The target is a transcriptional regulator of the AsnC family from Alphaproteobacteria.

Target sequence: MSITEKDDQLINVLRENARMSVTDIASTLGVSRSTAQKRLEKIEEAGVISSYTVVLSEAYQKARVRAHISVTLDAKKTHSVIAKIKDNTSVEEIHSVSGDYDLIVIVSSTTVEMLDKAIDGLIEIDGVERTSTAVILSTKLKR

Starting nanobody, numbered sequentially along the chain: QVQLVESGGGLVQPGRSLRLSCAASGYTGIYHRMAWYRQAPGKQRELVASISLFGSTTYADSVKGRFTISRDNGKNTVYLQMNSLKPEDTAVYYCNVMYKDYWGQGTQVTVSS

Structure prediction before any mutation:
């Protein structure tokens, strides 16, 4: 499906506020509600919009408790381990690294109890051999 | 390679106390959760207590109020304070990096009059 200028206008409206009603989208674009609805459905059905999600505030992110986990793993199980780590919703980042460890994983939760459980869940994954856990007390710089 | 070395076991009378120590060597990192297990003759190895890096603990019902697990991250060492010992506490005690098949030789605790 090729993107028309009119489809791009709709996409740009959604980039500003994805929670707009179809009626408000139509009003913004200067078209009928039925036209806006049809364009939106086409764009979604064509897979141009892969998903809708949220961007969390920096204040919310700073209030969370976070940990840095260095992981070694069984090379034969690398794919399955990474897949299981990705399923953990407390995981924010997974990095393949050089040196004595294979991965660095950043985990975040709203409470220490939830963080504790999330880390336990990672460590018990079959194929995770060694870990080293450090609590992130504060972030001094993020660019 | 990580080595776990348990110490502090012995023969004691009922009602007395022992303090077990577990030193981890050959590892520069900090394990998140460390545990004590025990195995009595003819029985399965059972979890006695665990402690996380954050100080969150679990205890088997049979030892609650009598045993206290603690850790010193600076020395990479885990302790089990065992008070009010009973004959049913007789076992070999093992420390373990929880969820890993990594065990020491264990230390024998015998509670007998």

All structures and effects on binding described here were computed, and none has been tested experimentally.

## Round 1

H32G in CDR1 came with S52T, L53S and F54Y in CDR2. The starting nanobody, the first baseline, had no reliable placement on the target, so the old residues had no assignable contacts. The modeled interface was plausibly less stable afterward, and the mutations were dropped. The variant also lacked a clear pose, leaving the result unexplained.

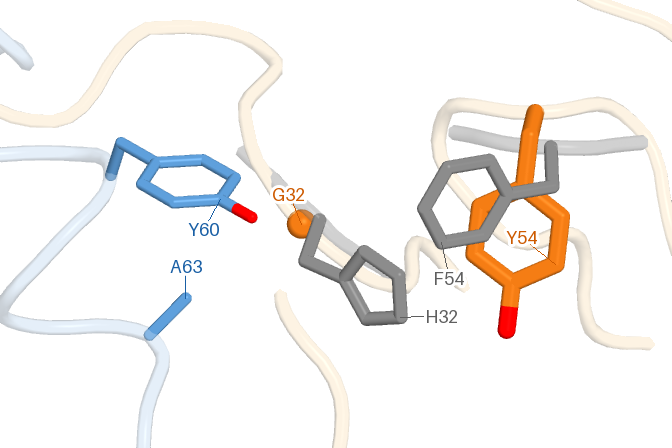
F54Y and H32G are overlaid near target Y60 and A63, with old side chains gray, new ones orange and target residues blue. Dashes in these pictures mark polar contacts in a single prediction; the text counts only contacts that most of the models share.

## Round 2

Y27R in CDR1 and K100Y in CDR3 replaced residues without known partners. By the model's reckoning, this variant was a weaker binder than the baseline. Moving a positive charge between loops produced no convincing pose.

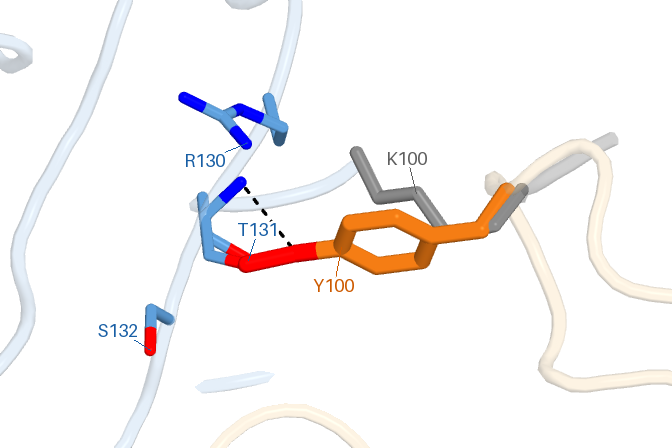
K100Y is overlaid near target R130, T131 and S132.

## Round 3

Y27R was paired with Y99G in CDR3, removing two tyrosines with no established contacts. The target was predicted to be bound worse than by the baseline. Glycine can loosen a loop, but no dependable structure emerged to support that explanation.

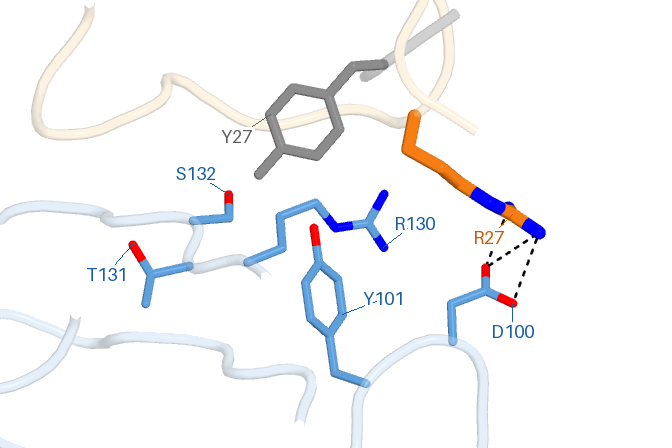
Y27R is shown near target D100, Y101 and R130 to S132.

## Round 4

Y31S, H32L and F54I removed three rings from CDR1 and CDR2, none with a known partner. Basically, they pushed predicted binding downward. The binding site remained unresolved.

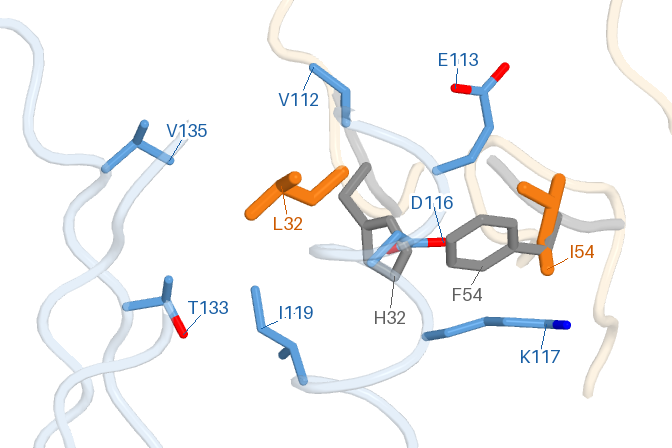
F54I and H32L are overlaid near target V112, D116, I119 and V135.

## Round 5

I30F, H32F, R33E and S52N added two phenyl rings, reversed a charge and lengthened a polar side chain, again at positions without defined contacts. When they were introduced, the computed complex was weaker. No trustworthy pose showed why.

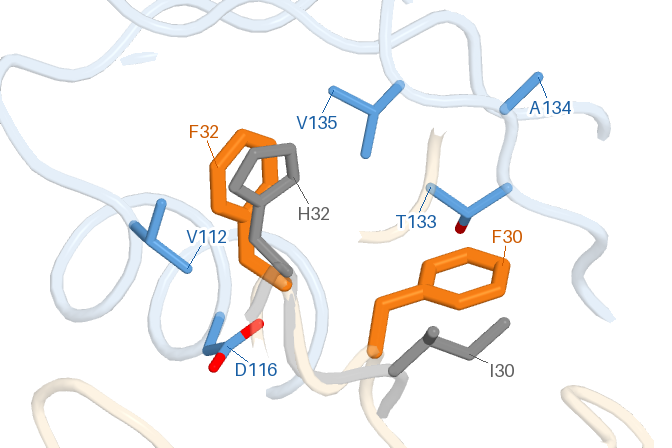
H32F and I30F are overlaid near target V112, D116 and T133 to V135.

## Round 6

G29D, L53M, F54I and K100S altered all three loops, whose contacts were still unknown. With these installed, the nanobody was predicted to be an inferior binder. Its placement stayed uncertain, and the starting sequence remained the baseline.

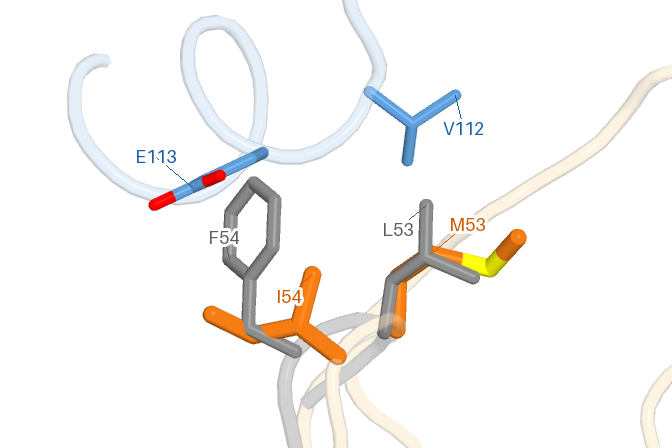
F54I and L53M are overlaid near target V112 and E113.

## Round 7

I30E put an acid in CDR1, while S52A and S56T changed two CDR2 serines. None of the old residues had an identifiable partner. The modeled interface was plausibly far more stable, and this variant became the baseline.

A defined pose appeared. Binder E30 lay along the target strand T131 to T133, hydrogen bonding to both threonines and pairing backbones with T131. On a target helix, binder A52 rested against D116, while binder T56 touched E113 and hydrogen bonded to D116 through both backbone and side chain. Anchoring two loops probably fixed the orientation, though no single mutation could be credited.

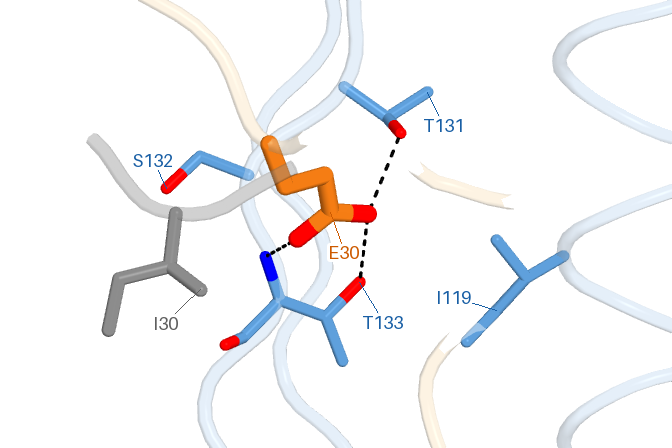
I30E is shown with target I119 and T131 to T133.

## Round 8

A52G, F54M and Y99H came next. Binder A52 had touched target D116, and binder F54 had covered target V112, L115, D116, I119, T133 and V135, a largely hydrophobic patch. Binder Y99 had lain against target D120, I123 and E124. The model judged the variant a weaker binder than the baseline, and it was discarded.

G52 only grazed D116, M54 lost V112 and T133, and H99 gained a hydrogen bond to E124 but left D120. Binder E30 also lost contacts with target T131. Reduced packing may have outweighed the gains here and at neighboring residues.

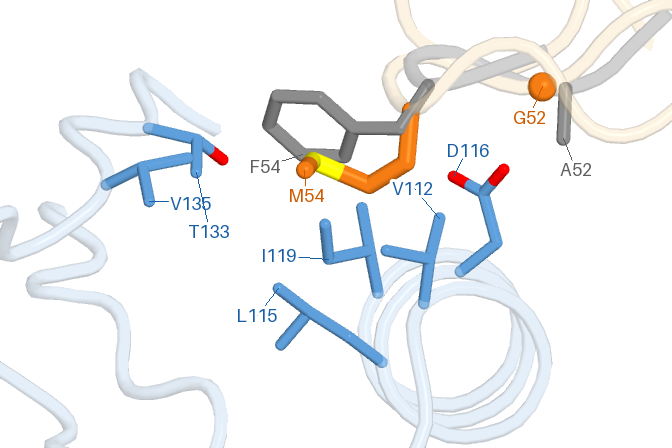
F54M and A52G are shown with target L115, D116, I119 and V135.

## Round 9

T28D changed a CDR1 residue that had brushed target R130, and F54L changed the ring on the hydrophobic patch. The target was expected to be bound better than by the baseline, so both were carried forward.

The backbone of binder D28 hydrogen bonded to R130, bringing an acid near a positive charge. Binder L54 kept the ring's partners except target T133, and binder L53 now packed against target T133 and I119. Charge complementarity or a closer fit of the two leucines could explain the gain.

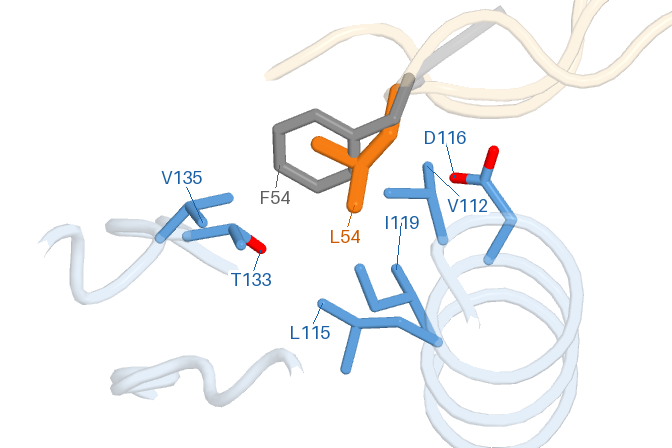
F54L is shown with target V112, L115, D116, I119, T133 and V135.

## Round 10

D28T, E30Y, H32Y and Y99E were combined. The old CDR1 residues had hydrogen bonded to target R130, T131 and T133, while binder H32 and Y99 had both touched target I123. Together, the mutations pushed predicted binding sharply downward and were dropped.

The pose dissolved. Two tyrosines may have crowded the strand, and binder E99 would have faced the like charges of target D120 and E124.

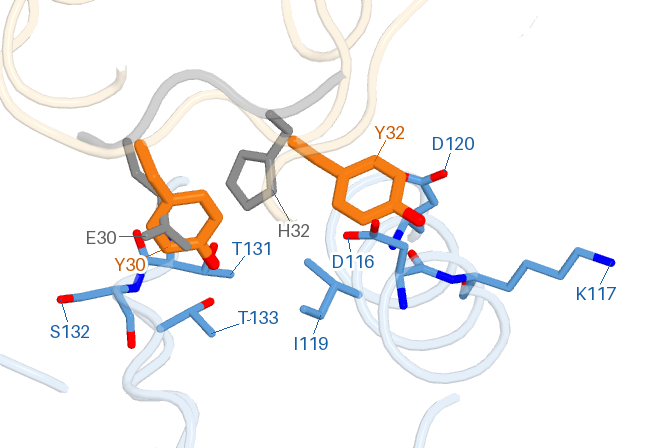
H32Y and E30Y are overlaid near target D116, I119, D120 and T131 to T133.

## Round 11

L53Y enlarged a residue packed against target I119 and T133, and Y99F removed the hydroxyl from the ring beside target D120, I123 and E124. With both introduced, the computed complex was much weaker, and the baseline stood.

No reliable placement survived. Position 53 may have lacked room for a ring, or the hydroxyl at 99 may have suited its acidic surroundings.

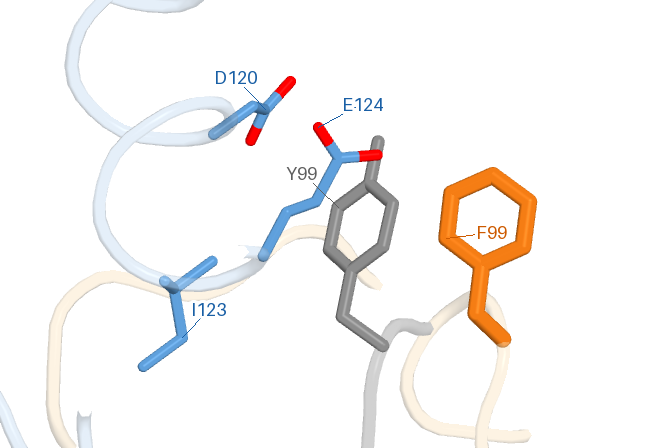
Y99F is overlaid near target D120, I123 and E124.

## Round 12

G29N, R33A and T56D followed. Binder G29 had skimmed target R130, binder R33 had formed a salt bridge with target D120, and binder T56 had met target E113 and D116. The variant was predicted to be a far inferior binder and was set aside.

It had no settled pose. Removing a positive charge and adding a negative one probably made a poor match for this acidic helix.

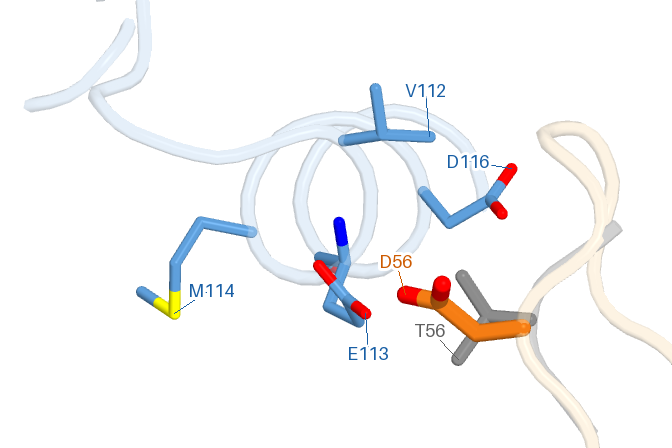
T56D is overlaid near target V112, E113, M114 and D116.

## Round 13

E30G removed the side chain bonded to target T131 and T133, and R33F replaced the partner of target D120. The modeled interface was plausibly far less stable, so neither was kept.

The model could no longer place the binder. Neither replacement could supply the old polar side-chain interactions, likely weakening the hold on both strand and helix.

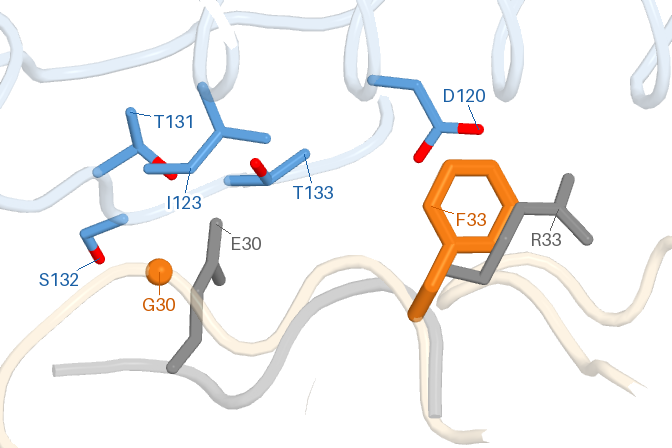
R33F and E30G are overlaid near target D120, I123 and T131 to T133.

## Round 14

E30Q, Y31L, L53Q and K100R were made together. Binder E30 had held the target strand, Y31 had no steady partner, and L53 had touched target I119 and T133. Binder K100 had packed on target I123 and hydrogen bonded to the backbone of target V128 and E129. By the model's reckoning, the variant was a stronger binder, and it became the baseline.

R100 hydrogen bonded to the backbone of I123 as well as V128 and E129. Q30 kept contact with target S132 and the bond to the T133 backbone, L31 had no steady partner either, and Q53 made only glancing contacts. Binder Y27 and H32 each lost a hydrogen bond. Arginine can donate to several carbonyls at once, which may have helped, but the contacts did not fully explain the gain.

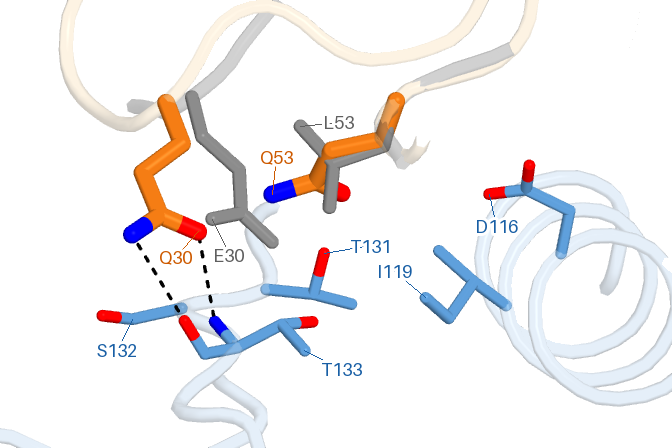
E30Q and L53Q are shown with target D116, I119 and T131 to T133.

## Round 15

R33L replaced the arginine paired with target D120, and G55R replaced a CDR2 glycine whose backbone bonded to target D116. The target was predicted to be bound far worse, and both were rejected.

No credible pose remained. Leucine could not form the salt bridge, and a large side chain at 55 may have distorted the loop.

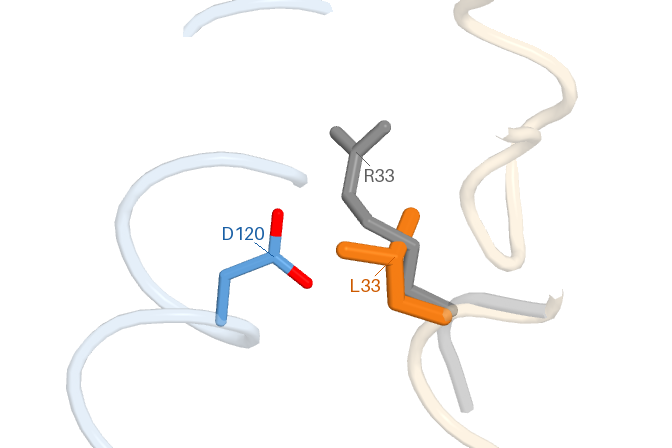
R33L is overlaid near target D120.

## Round 16

R33N and T56I changed the binder residues that paired with target D120 and D116, respectively. They drove predicted binding steeply downward, leaving the baseline unchanged.

The pose was again lost. Asparagine is short and neutral, and isoleucine lacks threonine's hydroxyl, so both acids probably lost side-chain partners.

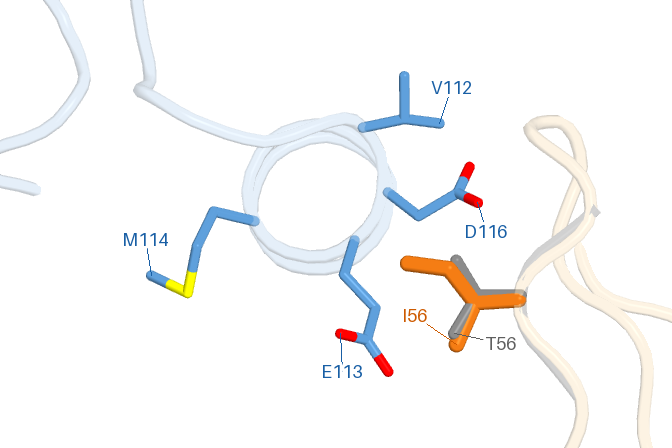
T56I is overlaid near target V112, E113, M114 and D116.

## Round 17

A52S, L54F, T56S and R100K were all fairly conservative. Binder A52 and T56 had contacted target D116, L54 had filled the hydrophobic patch, and R100 had bonded to the backbone of target I123, V128 and E129. When they were introduced, the computed complex was much weaker, and they were not kept.

Binder S52 gained a hydrogen bond to D116 and binder H32 gained helix contacts. However, S56 scarcely reached D116, binder F54 and G55 no longer bonded to it through their backbones, and K100 bonded only to V128. Because F54 and K100 had been tolerated in round 7, the serines were plausible causes, perhaps by shifting CDR2.

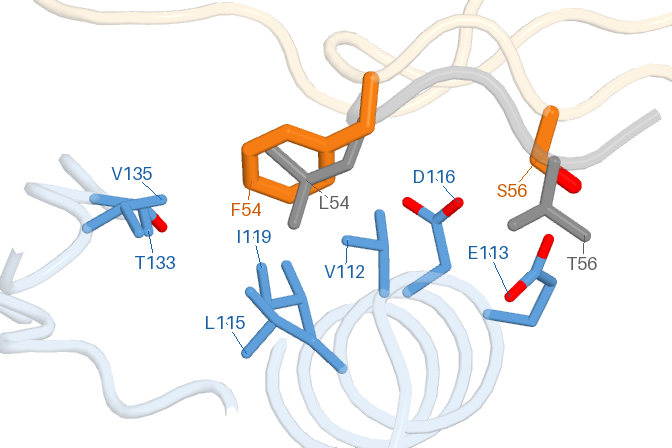
L54F and T56S are shown with target V112, E113, L115, D116, I119 and V135.

## What the predictions favor

The best design came from round 14 and carried T28D, I30Q, Y31L, S52A, L53Q, F54L, S56T and K100R. It was predicted to bind far better than the start, with moderate confidence in its interface.

Final nanobody: QVQLVESGGGLVQPGRSLRLSCAASGYDGQLHRMAWYRQAPGKQRELVASIAQLGTTTYADSVKGRFTISRDNGKNTVYLQMNSLKPEDTAVYYCNVMYRDYWGQGTQVTVSS

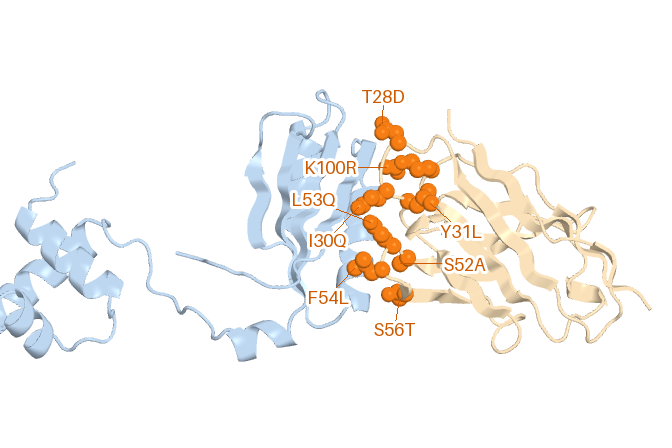
The whole final complex shows the target in pale blue and the binder in pale orange, with side chains that differ from the start as orange spheres.

On the target helix, the predictions favor CDR2 wrapped around D116, with a small A52, backbone hydrogen bonds from L54, G55 and T56, and the T56 hydroxyl. Binder L54 covers target V112, L115, I119 and V135. Binder R33 supplies a positive charge for target D120, while binder H32 and Y99 pack against target I123.

Along the target strand and adjoining loop, they favor an acid at binder 28, which formed a salt bridge with target R130 in the final model, and glutamine or glutamate at 30 for target T133. Arginine at 100 suits the exposed target backbone at I123, V128 and E129.

The predictions argue against replacing binder R33 or T56, placing acids opposite the acidic helix, and adding bulk at 30, 32, 53 or 55. Every round combined mutations, so these preferences remain inferences about individual positions.